Client: My target is a DUF4913 domain-containing protein from Micrococcales, with this sequence: MSGLGEWDDEEETTWPAPDSGSDATTGDAGTETPDPGPQLVYGNVSDFVDQFLRHAYRRKTSGRLAPWWSGEWWKHDEAVMRLEALWRAWEHLRLDPATGMSVWWRDHADHHMRVLMADDGPFHNSPDAIDYGKPLTHVPPPEGLFVDERVAPTS

The starting design is a 78-residue minibinder: GLQEDIRKMERMNQKIFQEFMGAFWKDPERKHRARNASEEQKAEGEAKYRALEAEFRAWAQEQLQIHMARLIARYAAQ

Folding the sequences together gives this model.
């Protein structure tokens, strides 16, 4: 038996402490400028949901009981915040060809979508009914609600 | 009201930040690599983790400000 990935590696299960009181807001502008990294595939969370997530994560919804989904997800602050985090996790994890997408599915997608689609989640009582195998609904958000982050790193 | 919604949003942003960073600490491939790593490899891994933390923290703080502004604007429009 190898020592591969065993969960009993307890010394590494706690978060590293963030720099207390010396977060980026305390004027440590960094000993060097971070590499901006690869270009984002999607310009914002709405493009990510419309072009990727709704096709990759499909659930039948009855419009009467969980799971729930709303094509107008952008009307719900929790949904926007969770889907933004899910999108940015995807943008980071897609760059790891060995395990990135497995981690994304297990630790990010399944987690956020289960929370959002739950009976006590933000989409409770959505009238959207989605058949088995069909993409989740998506209504285009109001123009200007989400900007293209690929072109605005300087503001 | 607005005050309670602000606190809820702040708590959600903190929770999401912690969930994000925690997922990378518990990644089985990272744990396996760390167990068999040289001292140089361990230092490099820590530096990469700290860079990710700084990048995502800055992004999460920016997102919180955007969401706060939208929340406040919605209350002002009532």
């Amino acid at each position: 038996m190898s020592g591969l990935g065993e969960w009993d590696d307890e010394e590494e299960t706690t978060w590293p402490a963030p720099d207390s009181g010396s977060d980026a807001t305390t004027g440590d502008a960094g000993t060097e400028t971070p590499d901006p990294g690869p270009q984002l595939v999607y310009g914002n969370v709405s493009d990510f949901v419309d072009q990727f997530l709704r096709h990759a994560y499909r659930r039948k919804t009855s419009g009467r009981l969980a799971p729930w989904w709303s094509g107008e997800w952008w009307k719900h602050d929790e949904a926007v915040m969770r889907l933004e985090a899910l999108w940015r996790a995807w943008e980071h994890l897609r760059l790891d060809p060995a395990t990135g997408m497995s981690v994304w599915w297990r630790d990010h997608a399944d987690h956020h979508m289960r929370v959002l689609m739950a009976d006590d989640g933000p989409f409770h009582n959505s009238p959207d009914a989605i058949d088995y195998g069909k993409p989740l609904t998506h209504v285009p958000p109001p123009e200007g609600l989400f900007v293209d982050e690929r072109v605005a790193p300087t503001s | 009201g607005l005050q309670e919604d602000i606190r809820k949003m702040e708590r959600m942003n903190q929770k999401i930040f912690q969930e994000f960073m925690g997922a990378f600490w518990k990644d089985p491939e990272r744990k396996h690599r760390a167990r068999n790593a040289s001292e140089e490899q361990k230092a490099e891994g820590e530096a990469k983790y700290r860079a990710l933390e700084a990048e995502f923290r800055a992004w999460a703080q920016e997102q919180l400000q955007i969401h706060m502004a939208r929340l406040i604007a919605r209350y002002a429009a009532q």

What does the site look like?

Consultant: All the structures and binding changes here are a computational model's predictions, not measurements. Two binder helices lie against a mostly helical patch of the target.

On binder helix 1, Met9, Met12, Asn13 and Ile16 gather around the target's Met81, and Glu19 forms a salt bridge with the target's Arg82. Further along, binder Phe20 meets target Ala89 and His108, and binder Phe24 meets target His92 and Leu93.

On helix 2, Trp59 lies across the target's Glu84, Ala85 and Arg88. Binder His67 hydrogen-bonds to that glutamate, while binder Arg70 and Arg74 reach the target's Leu145 and Asp77, respectively.

Client: Should I expect the binder replacement A60F to boost binding?

Consultant: Yes, a large boost is predicted. Ala60, on helix 2, has no steady contact with the target, whereas Phe60 reaches the target's Ala85. A small target residue can leave room for a bulky partner, so the ring probably fills space that a methyl group cannot. The pose also shifts, bringing binder Glu55 into a salt bridge with target Arg88 and binder Phe56 against the same arginine. A60F becomes the current lead.

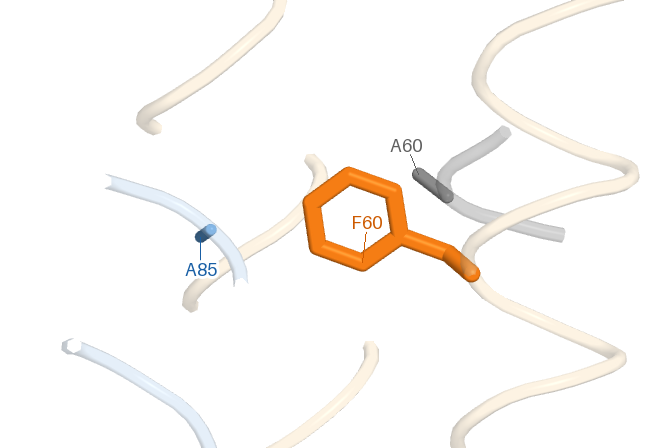
A60F beside target Ala85, with the old side chain in gray, the new one in orange and the target residue in blue. Dashes in these pictures mark polar contacts in a single prediction; some don't hold up in repeat predictions, and the text doesn't count them.

Client: Is adding M68K an improvement or a regression over the current lead?

Consultant: Neither; it is predicted to perform on par. The pose shifts, but neither methionine nor lysine at this helix 2 position holds a contact with the target, so the new charge has no evident partner. Met68 stays.

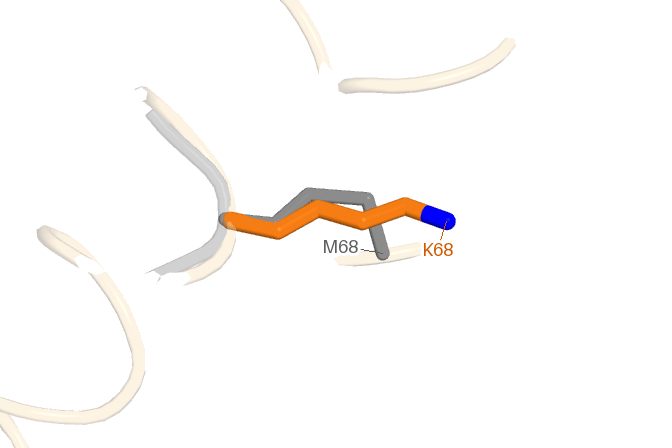
M68K, with the old binder laid onto the new pose and no target residue near enough to draw.

Client: Compare the K8R variant with the current lead: which binds more tightly?

Consultant: Neither; they look equivalent in the model. This helix 1 replacement preserves the positive charge, and despite a change in pose, neither side chain steadily engages the target. Lys8 stays.

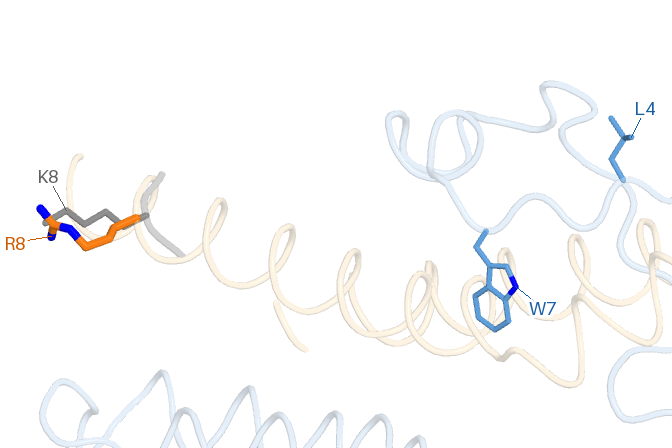
K8R, shown with target Leu4 and Trp7.

Client: Does Q18R improve binding?

Consultant: No, the prediction is roughly neutral. Gln18, on helix 1, has no lasting target contact, and the longer, charged arginine finds none in the shifted pose. The current lead is unchanged.

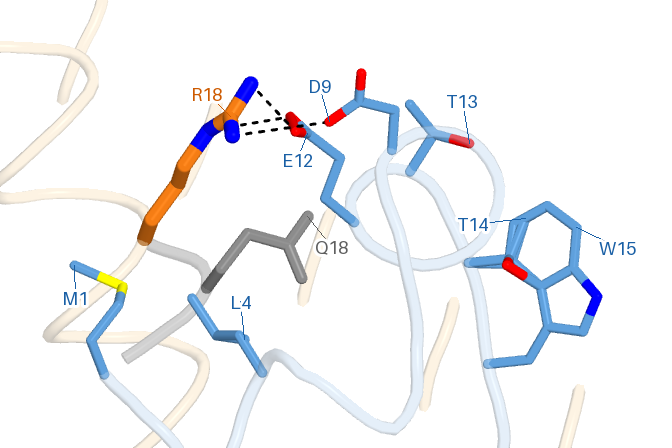
Q18R, with target residues including Asp9, Glu12 and Trp15.

Client: Can you tell me whether binding gets worse or better with P28V?

Consultant: Better, according to the prediction. Pro28, in helix 1, only grazes the target's Arg106, and Val28 has no steady contact, so direct contacts don't explain the gain. Proline lacks the backbone NH used in helical hydrogen bonds, and removing it may let this stretch settle differently.

In the new pose, binder Phe24 gains target Ala89, and binder Asp27 meets target Val103. There are apparent costs too: binder Arg30 approaches the like-charged target Arg106, binder Glu55 loses its salt bridge, and binder Phe56 leaves target Arg88 and His92. A60F+P28V becomes the current lead.

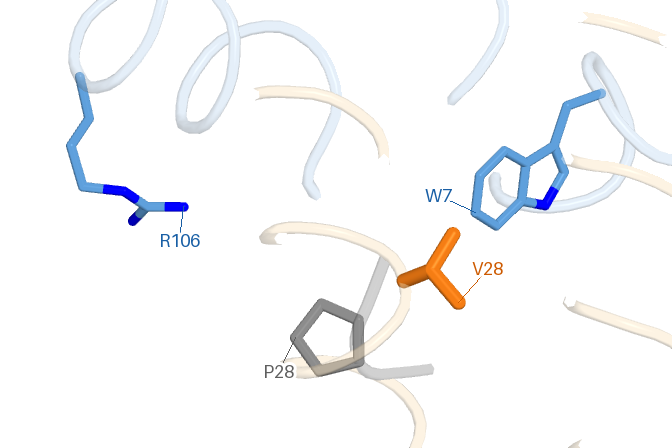
P28V, shown with target Trp7 and Arg106.

Client: Does R30F hurt or help binding?

Consultant: Neither, in the model. Arg30, on helix 1, has mixed surroundings: it forms a salt bridge with target Asp107 but presses against the positive target Arg106. Phe30 rests on target Thr99 instead. As the pose moves, binder Lys26 takes over both the salt bridge and the like-charge approach, and binder Asp27 hydrogen-bonds to Thr99. That exchange may explain the even result. Arg30 stays.

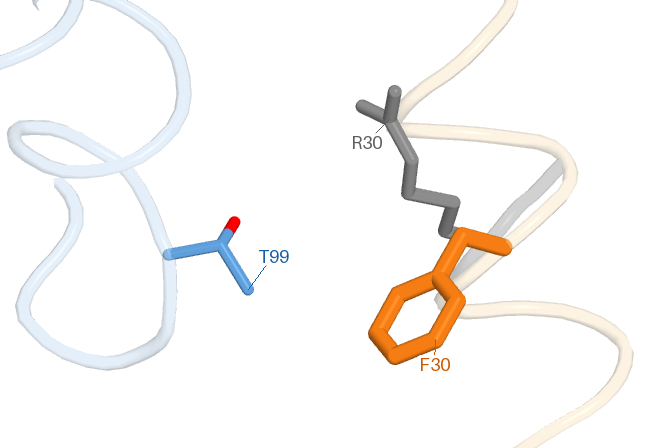
R30F and target Thr99, with the old binder laid onto the new pose.

Client: Should I expect K48A to boost binding?

Consultant: No, expect no change. Lys48, on helix 2, has no steady target contact to lose, and alanine adds none. The replacement is not carried forward.

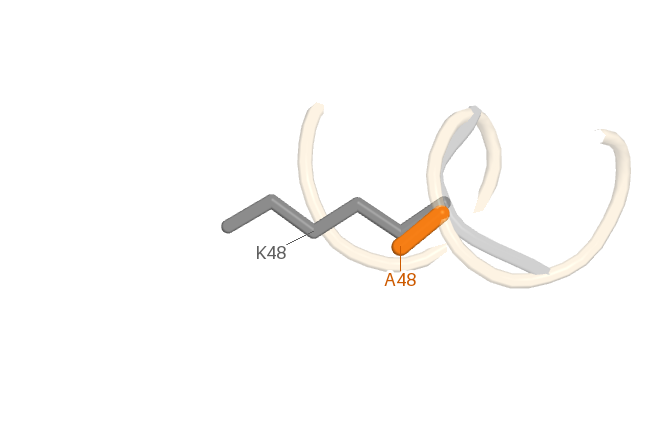
K48A, with the old binder overlaid on the new pose and no target residue within drawing range.

Client: Is the R30Y variant an improvement or a regression?

Consultant: A predicted regression. Tyr30 gives up the arginine's contacts with target Arg106 and Asp107 and finds no steady substitute. Binder Lys26 again moves in beside that pair as the pose shifts, so the lost salt bridge alone doesn't explain the decline. Unlike phenylalanine, tyrosine does not settle on target Thr99, perhaps because its hydroxyl is hard to accommodate there. The current lead keeps Arg30.

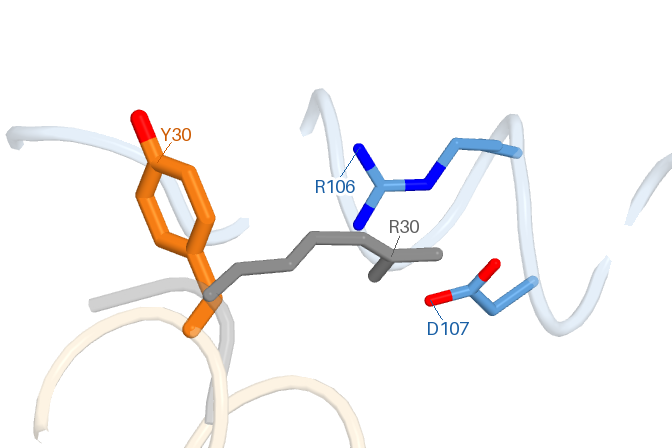
R30Y, shown with target Arg106 and Asp107.

Client: Which binds more tightly, the Q63K variant or the current lead?

Consultant: Neither; their computed binding looks equivalent. Gln63, on helix 2, just brushes the target's Glu84 and Glu149, while Lys63 forms salt bridges with both. The shifted pose also restores the contacts of binder Glu55 and Phe56 around target Arg88 and His92.

However, binder Phe24 loses target Ala89, and binder Arg70 loses its hydrogen bond to the backbone of target Leu145. These losses, along with the cost of stripping water from charged groups, may cancel the gains. Gln63 stays.

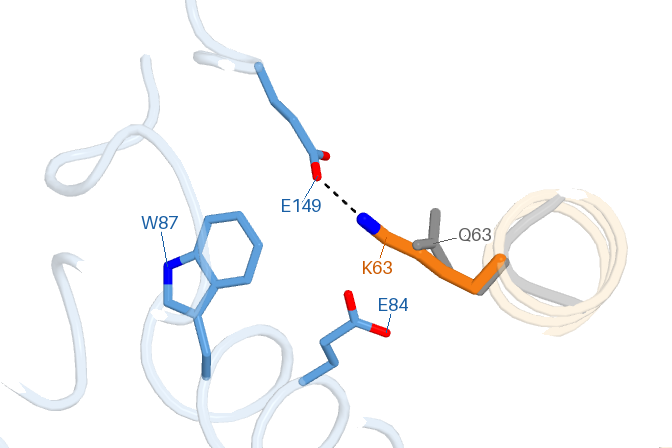
Q63K with target Glu84, Trp87 and Glu149, the old binder laid onto the new pose.

Client: Does R30Q improve binding?

Consultant: No, it is modelled as roughly neutral. The uncharged Gln30 keeps only a glancing contact with target Arg106. With the change in pose, binder Lys26 once more pairs with target Asp107, close to Arg106, and binder Phe56 meets target Arg88. Arginine seems dispensable here, possibly because its attraction and repulsion partly offset each other. The current lead stands.

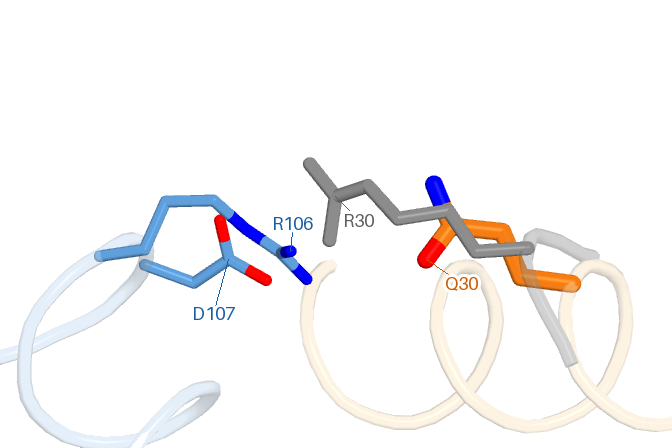
R30Q, shown with target Arg106 and Asp107.

Client: Does binding get worse or better with F24V?

Consultant: Most likely neither, going by the prediction. Phe24, on helix 1, nestles among target Ala89, His92, Leu93 and His108, and the shorter valine holds none of them. The binder repositions, though: its Phe20 meets target His108, its Lys26 pairs with target Asp107, and its Phe56 reaches target Arg88. Those gains may compensate for the missing ring. Phe24 stays.

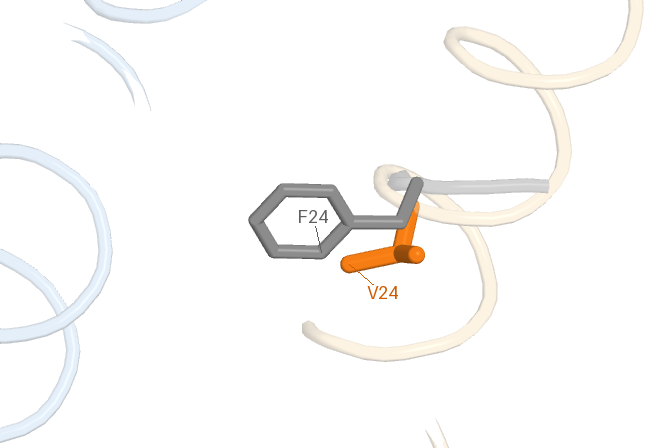
F24V, with the old binder superimposed on the new pose and no target residue close enough to show.

Client: Say whether E55K hurts or helps.

Consultant: Neither is expected. In the current lead, Glu55 on helix 2 has no steady target contact, and lysine makes none either. Reversing the charge therefore breaks no standing salt bridge. Glu55 is retained.

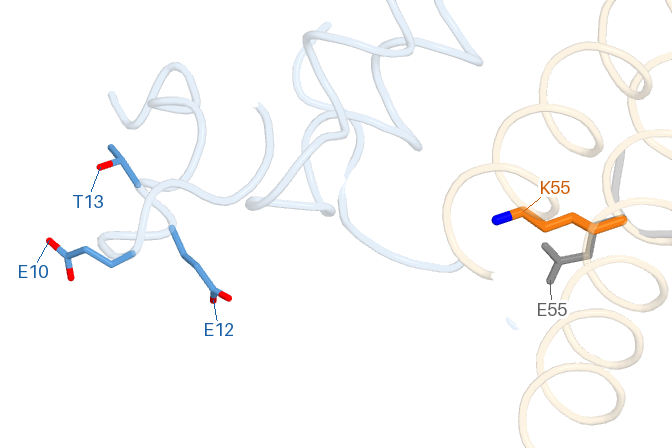
E55K, shown with target Glu10, Glu12 and Thr13.

Client: Should I expect a boost from R70K?

Consultant: No, expect no change. Arg70, on helix 2, lies against target Leu145 and hydrogen-bonds to its backbone. Lysine also has a long stem ending in a hydrogen-bond donor, and it keeps both interactions through a shift in pose. Arg70 stays.

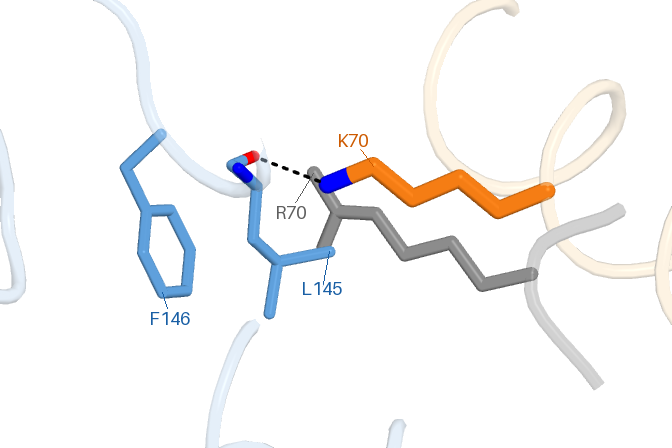
R70K, shown with target Leu145 and Phe146.

Client: In terms of binding, is F24L an improvement or a regression?

Consultant: Neither; the model puts it on par. Leucine keeps target His92 but lets go of Ala89, Leu93 and His108. In the adjusted pose, binder Phe56 meets target Arg88, and binder Trp59 hydrogen-bonds to target Glu149. As with valine, the interface appears to absorb a smaller hydrophobic residue by making contacts elsewhere. The current lead is unchanged.

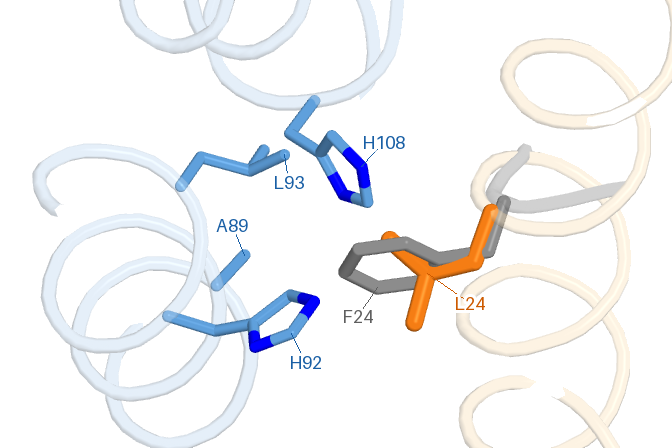
F24L, shown with target Ala89, His92, Leu93 and His108.

Client: Compare N36G with the current lead: which binds more tightly?

Consultant: They look equivalent in the prediction. Position 36 is in a binder loop, where glycine's flexibility is often tolerated, and neither residue steadily touches the target. Asn36 stays.

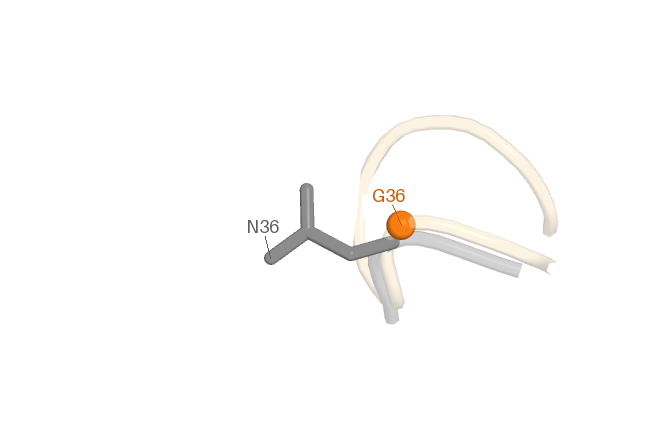
N36G, with the old binder laid onto the new pose and no target residue near enough to draw.

Client: Does K48W improve binding?

Consultant: No, the computed effect is roughly neutral. Where lysine has no steady partner, Trp48 lies against target Trp15, Pro16 and Pro18 and hydrogen-bonds to the Pro16 backbone. Binder Val28, Lys31 and Leu52 also gain contacts with that segment, while binder Phe24 loses target Ala89.

This N-terminal stretch of the target is rich in acidic residues and prolines and may be flexible, so holding it still could cost as much as the contacts return. Lys48 stays.

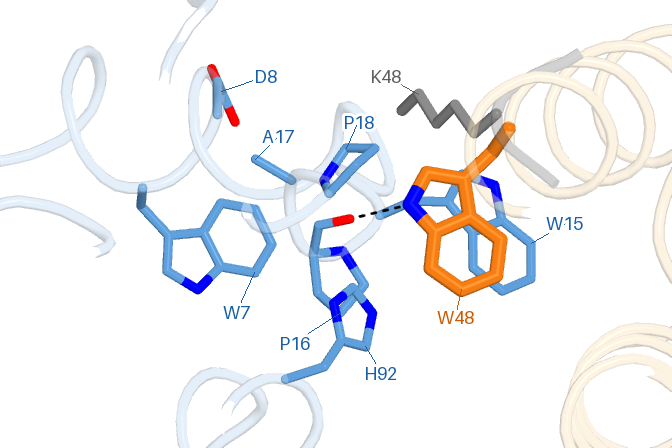
K48W, with target residues including Trp15, Pro16, Pro18 and His92.

Client: Can you tell me whether binding gets worse or better with H67Y?

Consultant: Most likely neither, the model suggests. His67, on helix 2, touches target Val80 and Met81 and hydrogen-bonds to Glu84. The larger tyrosine keeps only Met81, while the pose shifts and binder Phe56 gains target His92. The hydrogen bond seems not to be essential. His67 stays.

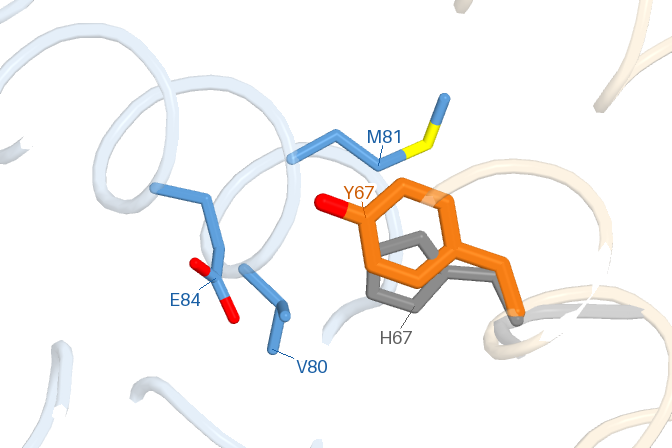
H67Y with target Val80, Met81 and Glu84, the old binder overlaid on the new pose.

Client: Does R70F hurt or help?

Consultant: Neither, as predicted here. Phenylalanine stays against target Leu145, a suitably hydrophobic partner, but cannot hydrogen-bond to its backbone. Binder Glu55 and Phe56 regain their contacts around target Arg88 and His92, and binder Phe24 loses target Ala89. Arginine, lysine and phenylalanine all touch Leu145 and fare alike, which suggests that this position needs no charge. Arg70 is retained.

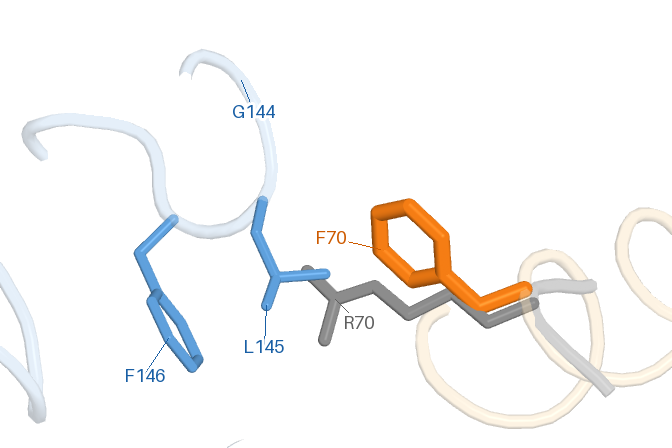
R70F, shown with target Gly144, Leu145 and Phe146.

Client: Should I expect I16D to boost binding?

Consultant: No, expect a decline. Ile16, on helix 1, fits against target Met81 and Arg82. Aspartate only skims those residues, along with target Ala85 and His112, and forms no salt bridge with the arginine. The pose shifts, and binder Glu19 no longer rests against target His111. The likely problem is trading hydrophobic packing for a charge without a partner. Ile16 stays.

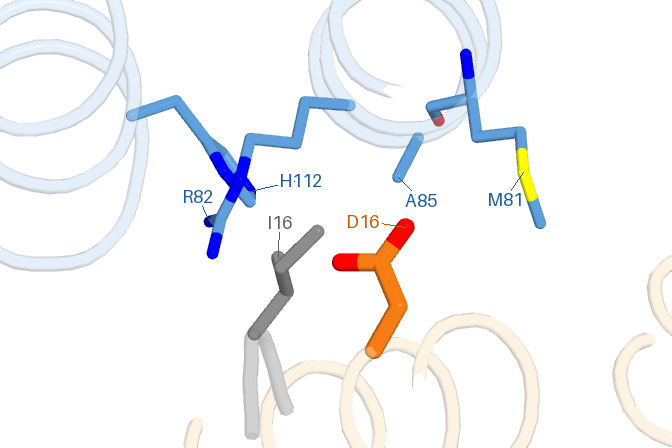
I16D, shown with target Met81, Arg82, Ala85 and His112.

Client: Which design ranks best overall?

Consultant: A60F+P28V, which has a confidently modelled interface and is predicted to bind far better than the start. Its sequence is: GLQEDIRKMERMNQKIFQEFMGAFWKDVERKHRARNASEEQKAEGEAKYRALEAEFRAWFQEQLQIHMARLIARYAAQ

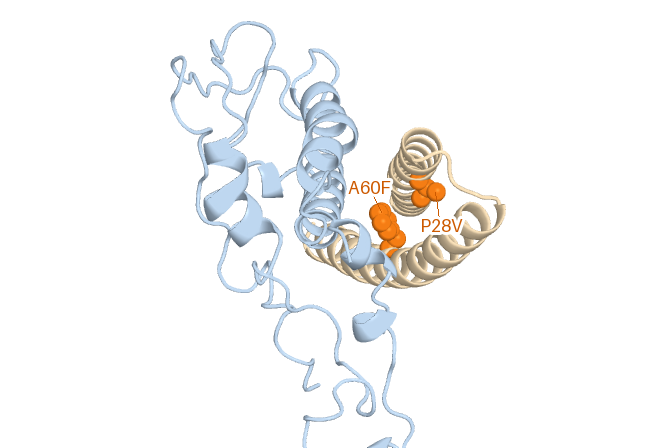
The whole final complex, with the target in pale blue, the binder in pale orange and the A60F+P28V side chains as orange spheres.

Client: What does this target want from a binder?

Consultant: The predictions favor hydrophobic coverage of the target's Met81 and Ala85. The clearest evidence is for a bulky nonpolar side chain such as phenylalanine at binder position 60, and for isoleucine over a charged aspartate at 16. They also favor valine over proline at 28, probably for the sake of the helix.

Binder Met9, Met12, Phe20 and Trp59 extend the nonpolar surface, while binder Glu19 and Arg74 pair with target Arg82 and Asp77. No variant changes these residues, so the case for keeping them rests on contacts alone.

Binder positions 24, 63, 67 and 70 tolerate the replacements tried, and position 30 accepts arginine, glutamine or phenylalanine. The predictions argue against Asp16 and Tyr30 in the binder, and against assuming that extra salt bridges or contacts with the target's N-terminal stretch will bring tighter binding.